Interviewer: The target is antibiotic biosynthesis monooxygenase from Pseudomonadaceae: MSPSAIAIVRVQAFPGQGSALGAHLNELLDQVRQQPGCQSGELRALAADRWQVQTRWASQADLEAHLSGSKAQQWLGRLGCGELAQGLEFESRSAD

The starting antibody Fv, with heavy (HC) and light (LC) chains each numbered sequentially, is: VH: QVQLVQSGAEVKKPGSSVKVSCKASGYTHTTSQIHWVRQAPGQGLEWMGEILPIINYADYNQRFKGRVTITADESTSTAYMELSSLRSEDTAVYYCARRTWEDGPRTLIWGQGTLVTVSS VL: DIVMTQTPLSLSVTPGQPASISCRSSQSLQKGDNYYLLHWYLQKPGQSPQLLIYEASKRKSGVPDRFSGSGSGTDFTLKISRVEAEDVGVYYCMQNLKLPKTFGQGTKLEIK

Co-folded model of the target and the binder:
């Protein structure tokens, strides 16, 4: 059986810019929820300057299609290059 | 802890290319940016570029424009750095390094380094 | 590119004595209030570089408290209150405020 997939992005804000980053992530998450196969998305503060975005996908293939698309490359690229955040970490796993 | 294991030393002729691999090994559930840094013998560190493997998005130091290509293969947890049109000045130890999300602020863990020697 | 200038380039220190290394950047490294994207690495002989101090003044977990960092804007200092034999190596400052990320030239610390 091919289970659903969970993607987790952890993002480190610059000090004092945690709220601004959270607002940007909320906006981006609204767009991610519109992607084919996206079942849910959740934004959670891990600390004043650290955020977690968790999304659930109907399949690993749907997640991979999203990650290969231009939308994901635009927003993840901006987070990863140090413009909007100090960096990011990505993790995926099967949903139980 | 995650370890970065790089491919072995290489001897190359001027004008050729080299491709160095950097594989994440050990127990890890995460990916993040992979950086490439070189160090010529007796010299300091020089950042070459970086890649975010999950979306295959790379940034380069403009000093290497046109000669460096950084790629990643997520299925094998391996990043690659290819340097073309090699010159004797490119003789260096090439390191990959990865950010970790432990201890709050970012730290780098480094590969063991790959010596590339360019000689005729 | 942001140029990072370290002084001195070489230090020879008697064990137990203090050491001080300066790093100056060509542009302010400030990102937000009292936050500086300046980091210090130590490369021990035959090893890969290792982070000592991040964000100008914060010690990485496991780094002895004889290491301290200070500074702001464009001027930063790494201090070792009492040098030990294990501190031998080359110290680099590095900025990651703007691409390309750049390192200082390095400061070689030796035991006298």
């Amino acid at each position: 059986m091919s289970p659903s997939a969970i993607a987790i992005v952890r993002v480190q804000a610059f000090p004092g810019q945690g709220s601004a980053l959270g607002a940007h992530l909320n906006e981006l998450l609204d767009q991610v929820r519109q992607q084919p196969g996206c079942q849910s998305g959740e934004l959670r503060a891990l600390a004043a300057d650290r955020w977690q975005v968790q999304t659930r996908w109907a399949s690993q293939a749907d997640l991979e299609a999203h990650l290969s698309g231009s939308k994901a490359q635009q927003w993840l690229g901006r987070l990863g290059c140090g413009e909007l955040a100090q960096g990011l970490e990505f993790e995926s796993r099967s949903a139980d | 802890q995650v370890q970065l294991v790089q491919s072995g030393a290489e001897v190359k002729k001027p004008g050729s290319s080299v491709k160095v691999s950097c594989k994440a090994s050990g127990y890890t559930h995460t990916t993040s940016q992979i950086h490439w840094v070189r160090q010529a013998p007796g010299q300091g560190l020089e950042w070459m570029g970086e890649i975010l493997p999950i979306i295959n998005y790379a940034d380069y130091n403009q000093r290497f424009k046109g000669r460096v290509t950084i790629t990643a293969d997520e299925s094998t947890s391996t990043a690659y750095m290819e340097l073309s049109s090699l010159r004797s000045e490119d003789t260096a130890v090439y390191y990959c390094a990865r950010r970790t999300w432990e201890d709050g602020p970012r730290t780098l863990i480094w590969g063991q380094g790959t010596l590339v020697t360019v000689s005729s | 590119d942001i140029v990072m200038t370290q002084t001195p380039l070489s230090l020879s220190v008697t064990p137990g004595q203090p050491a001080s290394i300066s790093c100056r950047s060509s542009q302010s490294l400030q990102k937000g209030d009292n936050y500086y994207l300046l980091h210090w690495y130590l490369q021990k002989p035959g090893q890969s570089p290792q982070l000592l101090i991040y964000e100008a003044s914060k010690r990485k977990s496991g780094v002895p408290d004889r290491f301290s960092g200070s500074g702001s804007g464009t001027d930063f200092t790494l201090k070792i209150s009492r040098v030990e034999a294990e501190d031998v190596g080359v110290y680099y400052c590095m900025q990651n405020l703007k691409l390309p990320k750049t390192f200082g030239q390095g400061t070689k610390l030796e035991i006298k």

All structures and binding effects here come from computation, not experiment. What does HC Q33->H + HC W101->G + LC K31->L do in the first trial?

Designer: Predicted affinity falls. Originally, HC Q33 hydrogen-bonds to the backbone of target G80, HC W101 rests against target E89 and bonds to it through its own backbone, and LC K31 lies against target F14. The variant cannot be placed reliably, and no single mutation can be blamed.

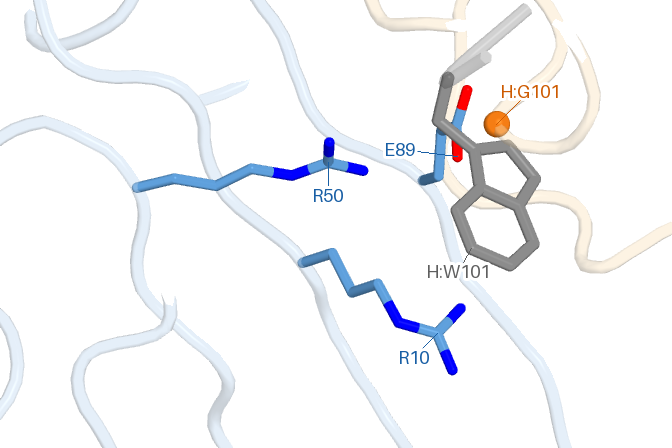
HC W101->G overlaid on the earlier pose near target R10, R50 and E89, with the old side chain gray, the new residue orange and the target blue. Only one of the repeated predictions is pictured each time, with dashes for its possible hydrogen bonds; the text follows the consensus of the predictions, so the two can differ.

Interviewer: What about HC W101->D alone?

Designer: Predicted affinity falls again, and the pose is uncertain. Aspartate removes a broad aromatic surface from CDR-H3 and would put negative charge beside target E89, either of which could be costly.

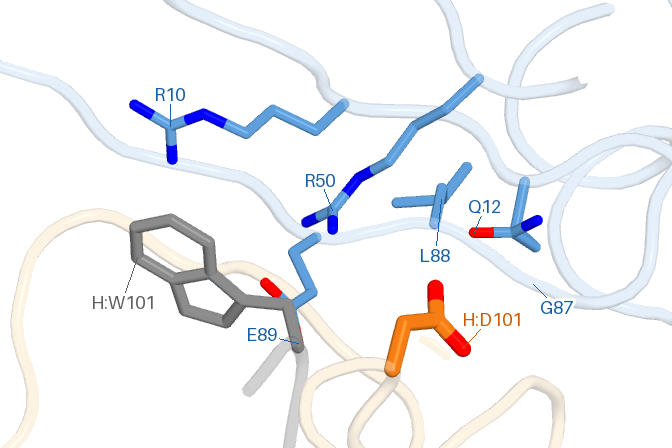
HC W101->D overlaid on the earlier pose near target R10, R50 and E89.

Interviewer: And LC K31->Q, in CDR-L1?

Designer: It lowers predicted affinity. Lysine's long carbon chain may suit the ring of target F14 better than the shorter glutamine does, but there is no dependable model of the new contacts.

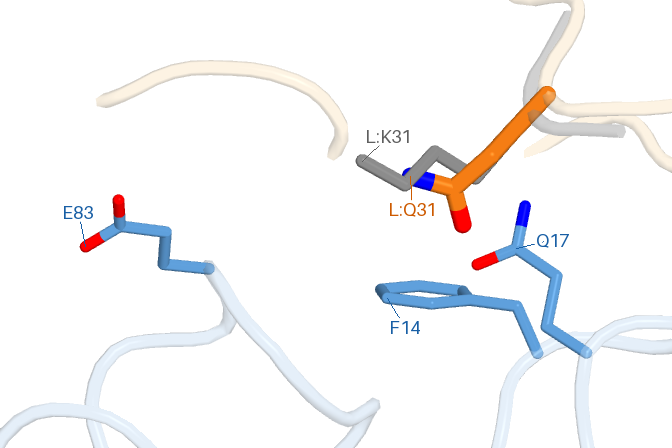
LC K31->Q overlaid on the earlier pose near target F14, Q17 and E83.

Interviewer: How does HC I55->W fare?

Designer: Predicted affinity falls, so the starting sequence remains the working design. This CDR-H2 isoleucine nestles against the target's helical residues L67, Q73 and L76, with its backbone hydrogen-bonded to Q73. Tryptophan may be too bulky there, although its placement is uncertain.

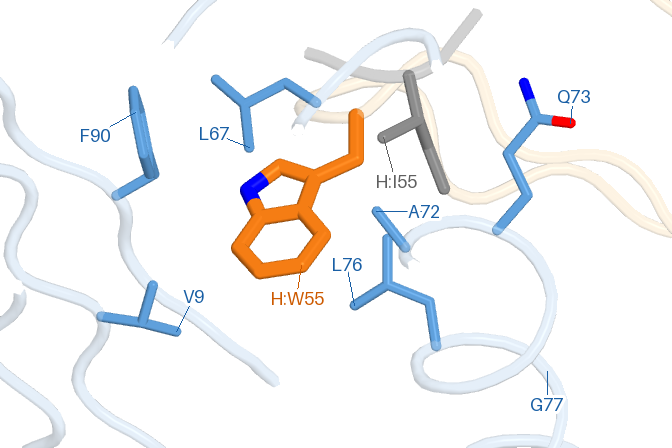
HC I55->W beside target L67, Q73 and L76.

Interviewer: What happens with HC H29->R?

Designer: Predicted affinity rises, and the mutation enters the working design. Both side chains lie against target E91 from CDR-H1, and arginine's positive charge plausibly suits that glutamate better, though no salt bridge appears at this stage. Elsewhere, LC L37 loses contact with target F14.

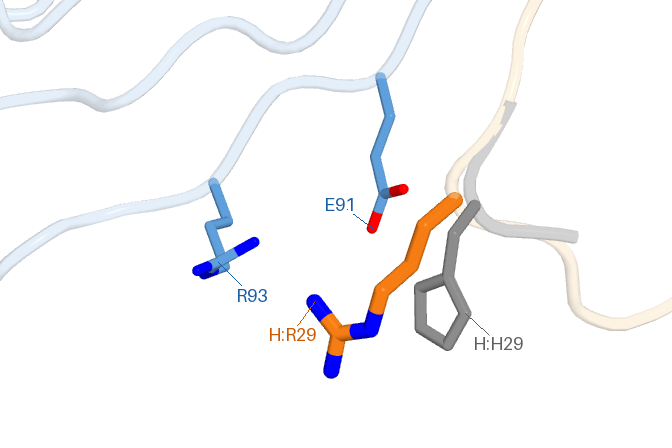
HC H29->R beside target E91 and R93.

Interviewer: How about HC L52->E + HC W101->Y + LC Y35->F?

Designer: Predicted affinity falls sharply. In the working design, HC L52 meets target L76 and L88, while HC W101 now lies against target Q12, R50, G87 and L88. LC Y35 touches target F14 and P15 and hydrogen-bonds to target Q86. Putting a charge among leucines and removing the LC tyrosine's hydroxyl could both hurt, but the variant has no trustworthy pose and the effects cannot be separated.

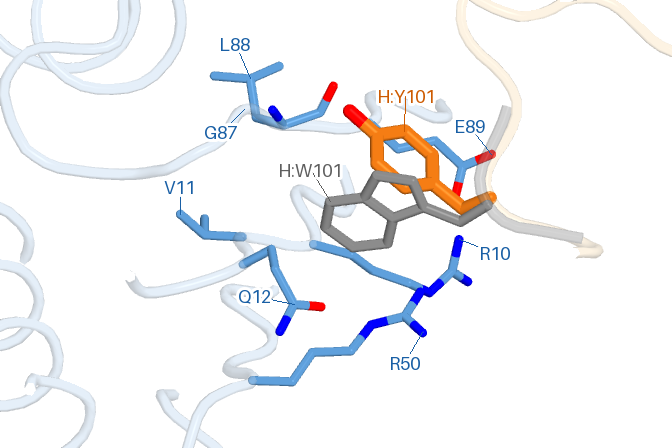
HC W101->Y overlaid on the earlier pose near target Q12, R50 and L88.

Interviewer: What comes of HC I55->T + HC P105->R + HC R106->M?

Designer: Predicted affinity holds about level, and the working design stays. HC T55 still touches target Q73 and L76, but loses target L67 and the backbone bond to Q73. Neither proline nor arginine at HC 105 engages the target steadily, and HC M106 gives up a hydrogen bond to target Q86. The contacts do not explain why these losses cost so little.

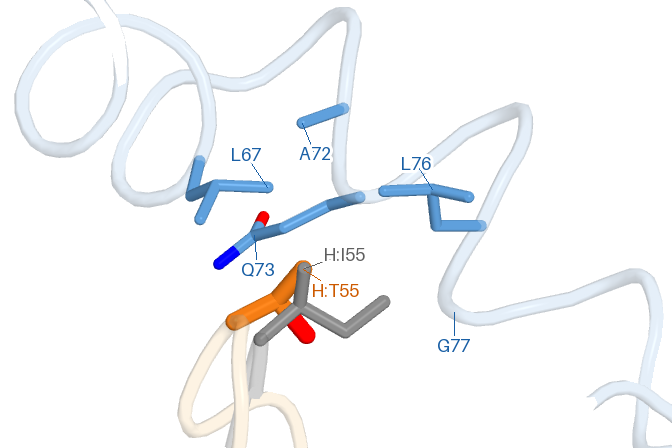
HC I55->T beside target L67, Q73 and L76.

Interviewer: And HC P105->F?

Designer: Predicted affinity rises sharply, and this becomes the working design. Where proline made no lasting contact, phenylalanine reaches from CDR-H3 to the target's strand residues Q12, G87, L88 and E89. Salt bridges form from HC R29 to target E91 and from HC R98 to target E89, and HC W101 reaches target L46, while HC R106 loses its bond to target Q86. The ring probably fills unused space and helps settle the surrounding loop.

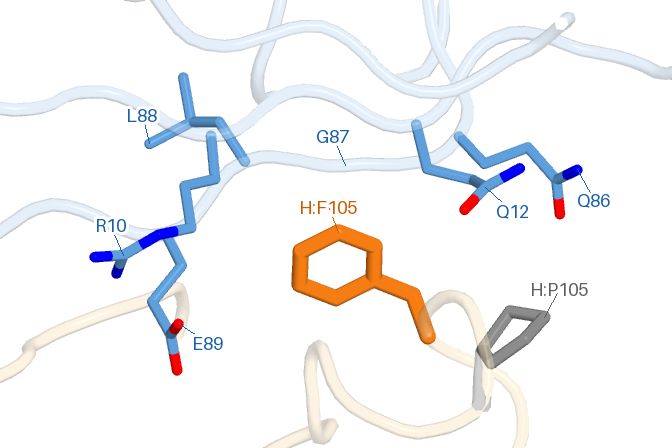
HC P105->F beside target Q12, G87, L88 and E89.

Interviewer: What does HC F105->Y do there?

Designer: It brings a large fall in predicted affinity. Tyrosine keeps target Q12 and meets R50, but leaves target G87, L88 and E89. The HC R98 salt bridge disappears, as do HC W101's contacts with target V11 and L46. The site seems unable to accommodate the added hydroxyl without rearranging.

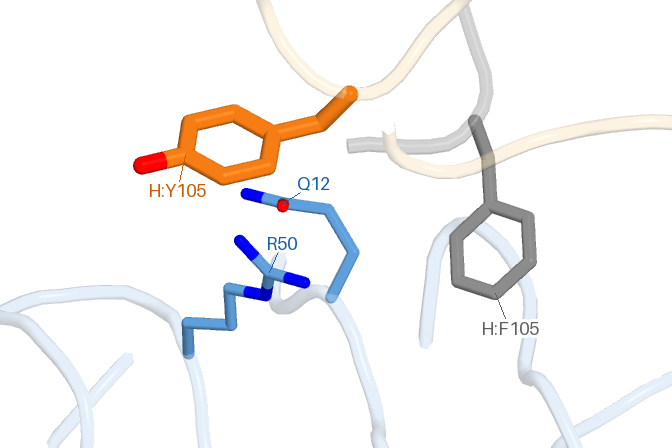
HC F105->Y near target Q12 and R50, with the old binder overlaid on the new pose.

Interviewer: What about HC T30->N + HC R99->K + HC F105->P?

Designer: Predicted affinity falls steeply, with no reliable pose. Beforehand, HC T30 hydrogen-bonds to target E89 and touches E91, and HC R99 bonds to the backbone of target Q86. Restoring proline removes the ring that helped on its own, which probably contributes, though the other mutations may too.

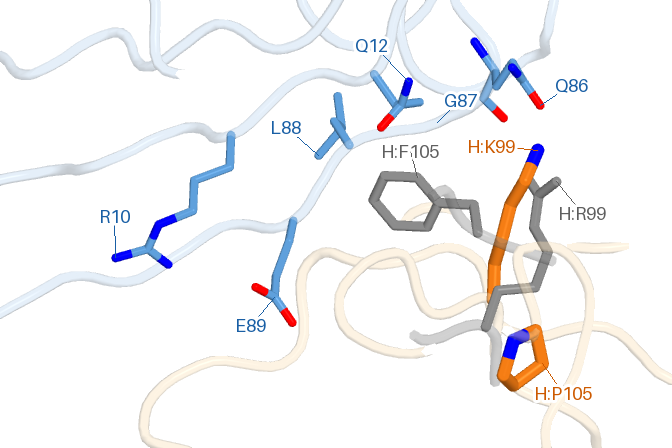
HC F105->P + HC R99->K overlaid on the earlier pose near target Q12, Q86 and E89.

Interviewer: How does HC I54->V + HC W101->F + LC N96->R turn out?

Designer: Predicted affinity rises, and all three join the working design. HC V54 keeps target F90 and adds L67. HC F101 retains target R10, V11, L46, R50 and E89 but loses Q12, and its backbone now bonds to E89 as well as R50. In CDR-L3, LC R96 hydrogen-bonds to the backbone of target Q86, perhaps beyond the shorter asparagine's reach. HC R99 loses its own bond to that backbone, and HC S32 gains contact with target E89. The credit belongs to the combination.

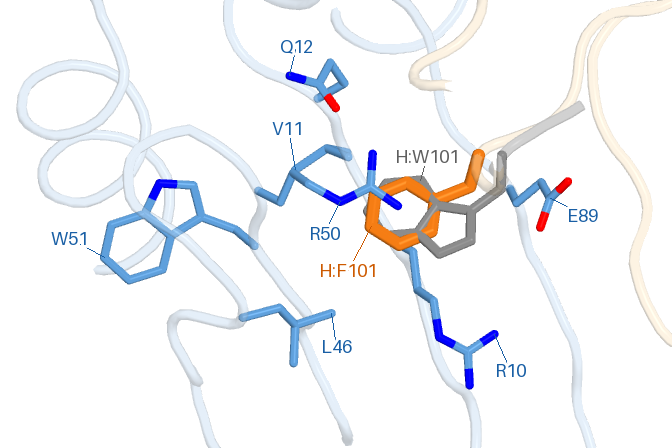
HC W101->F beside target R10, V11, L46, R50 and E89.

Interviewer: And HC R99->I?

Designer: Predicted affinity falls. This CDR-H3 arginine only grazes target E89, and isoleucine only grazes target Q86, so direct contacts explain little. A side chain that branches near the backbone might alter the loop's shape.

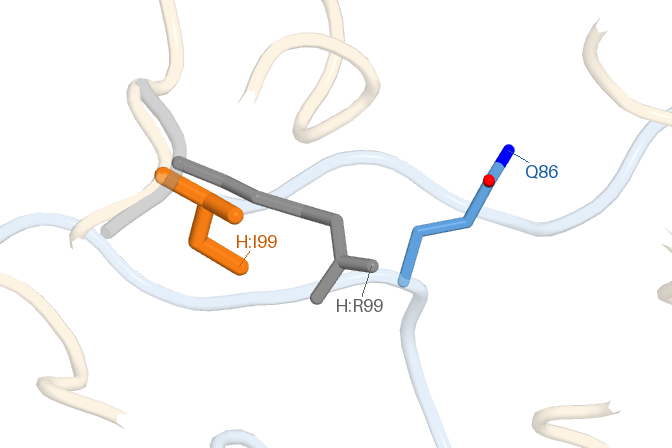
HC R99->I beside target Q86.

Interviewer: What about HC R99->Y?

Designer: Predicted affinity is essentially unchanged, so arginine stays. Tyrosine likewise just brushes target E89. HC S32 gains a hydrogen bond to the backbone of target L88, and HC F101 reaches target Q12, without a clear net benefit.

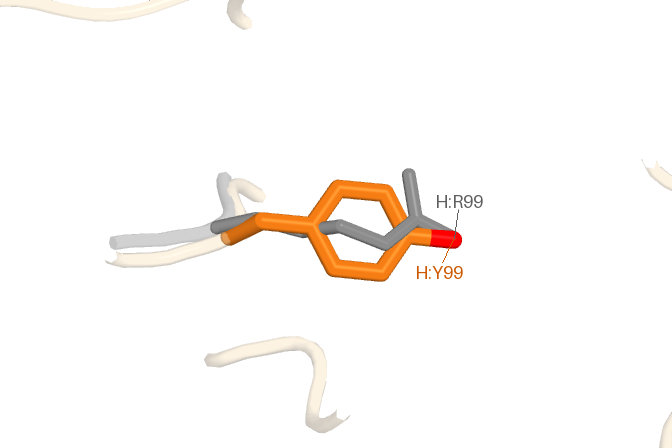
HC R99->Y, with no target residue near enough to draw.

Interviewer: What does HC S32->V do?

Designer: It leaves predicted affinity about the same and is not kept. Valine sits against target E89 as serine does. HC R98's salt bridge and HC F101's backbone bond to that glutamate disappear, along with HC Q33's packing against target G80. Nothing in the contacts shows what compensates.

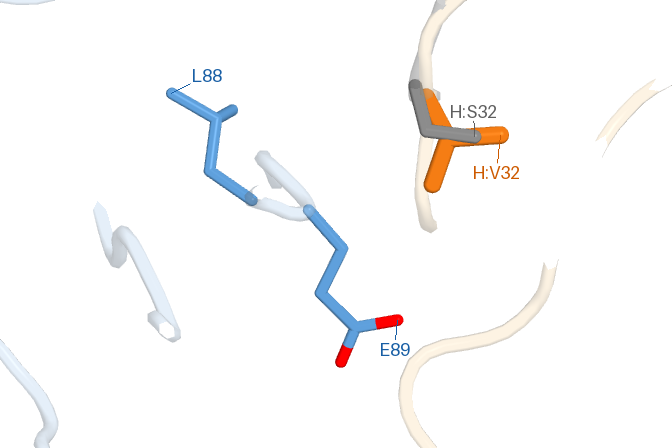
HC S32->V beside target L88 and E89.

Interviewer: How about HC Y57->L + HC F101->R + HC F105->Q?

Designer: Predicted affinity falls a long way. HC L57 rests on target G77, which tyrosine only skimmed. HC R101 forms a salt bridge with target E89 but abandons R10, V11, L46 and R50. HC Q105 bonds to the backbone of target L88 and E89 but loses Q12, Q86 and G87. Elsewhere, HC R99 bonds to target Q86 and HC R106 pairs with target D49, while HC L52 leaves target L76 and HC S32 leaves target E89. Taken together, the new polar bonds seem a poor exchange for aromatic packing, perhaps because polar groups must shed water to form them.

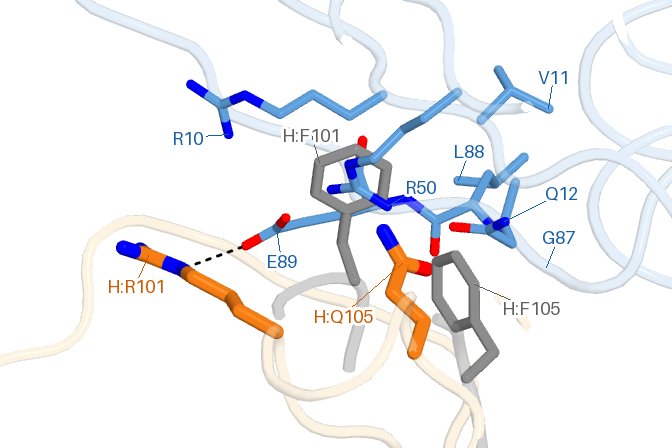
HC F105->Q + HC F101->R beside target R10, R50, L88 and E89.

Interviewer: And HC Q33->Y?

Designer: There is no clear change in predicted affinity, so glutamine remains. Tyrosine moves the hydrogen bond from the backbone of target G80 to that of G77, and lies against target G80 and C81. HC Y57 gains packing against target Q73 while HC I55 loses its backbone bond there, which looks like an even trade.

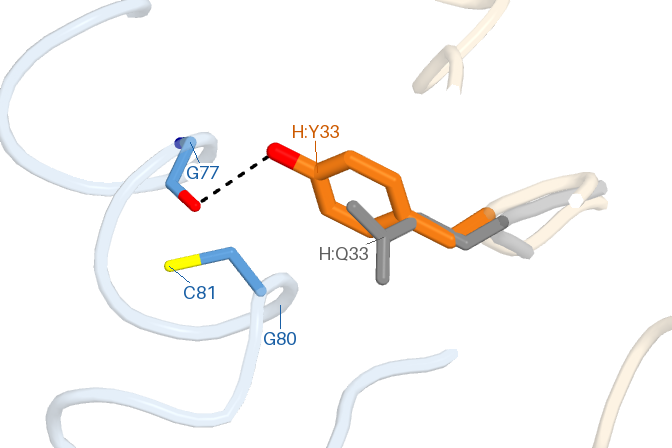
HC Q33->Y beside target G77, G80 and C81.

Interviewer: What happens with HC S32->V + HC Q33->P + LC G32->Y?

Designer: Predicted affinity falls. HC V32 still touches target E89, and the bonds from HC R98 and HC F101 to that residue again vanish. HC P33 touches target G80 but cannot donate a hydrogen bond. LC Y32 reaches target F14 and Q17, where glycine made no stable contact. Since the valine alone is neutral, the cost probably lies in the other mutations or the combination.

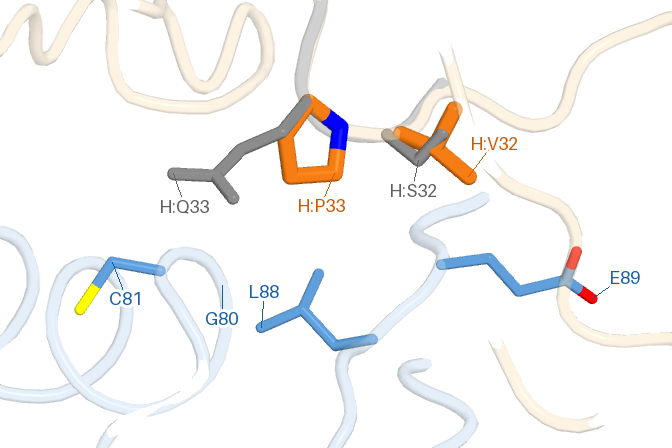
HC Q33->P + HC S32->V beside target G80, C81, L88 and E89.

Interviewer: Which design comes out best overall?

Designer: The one carrying HC H29->R + HC I54->V + HC W101->F + HC P105->F + LC N96->R. Its predicted affinity is far above the start's, and its interface is modelled with confidence. Its sequence is: VH: QVQLVQSGAEVKKPGSSVKVSCKASGYTRTTSQIHWVRQAPGQGLEWMGEILPVINYADYNQRFKGRVTITADESTSTAYMELSSLRSEDTAVYYCARRTFEDGFRTLIWGQGTLVTVSS VL: DIVMTQTPLSLSVTPGQPASISCRSSQSLQKGDNYYLLHWYLQKPGQSPQLLIYEASKRKSGVPDRFSGSGSGTDFTLKISRVEAEDVGVYYCMQRLKLPKTFGQGTKLEIK

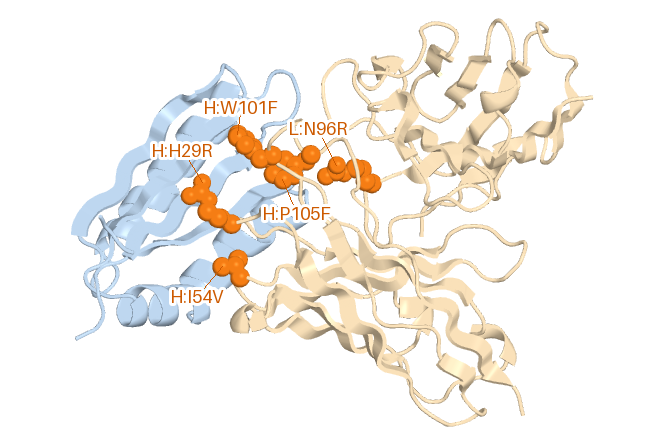
The final complex, with the target pale blue, the binder pale orange and side chains that differ from the start as orange spheres.

Interviewer: What does this target want from a binder?

Designer: The predictions favor aromatic rings against the target's strands. The clearest case is phenylalanine at HC 105, over target Q12 and Q86 through E89, with HC F101 covering target R10, V11, L46 and R50. They also favor moderately sized aliphatic side chains at HC 52, 54 and 55, against target L67, L76, L88 and F90.

Around that core, they favor arginine at HC 98 for target E89, and at HC 29, although its contact with target E91 does not persist in the final model. HC Q33 and LC R96 donate hydrogen bonds to the backbone of target G80 and Q86, HC T31 pairs backbone to backbone with target F90, and LC K31, Y35 and L37 gather around target F14.

They disfavor tyrosine or proline at HC 105, aspartate at HC 101, tryptophan at HC 55, isoleucine at HC 99 and glutamine at LC 31. Trading the central rings for polar side chains also looks unfavorable, even when new hydrogen bonds and salt bridges appear.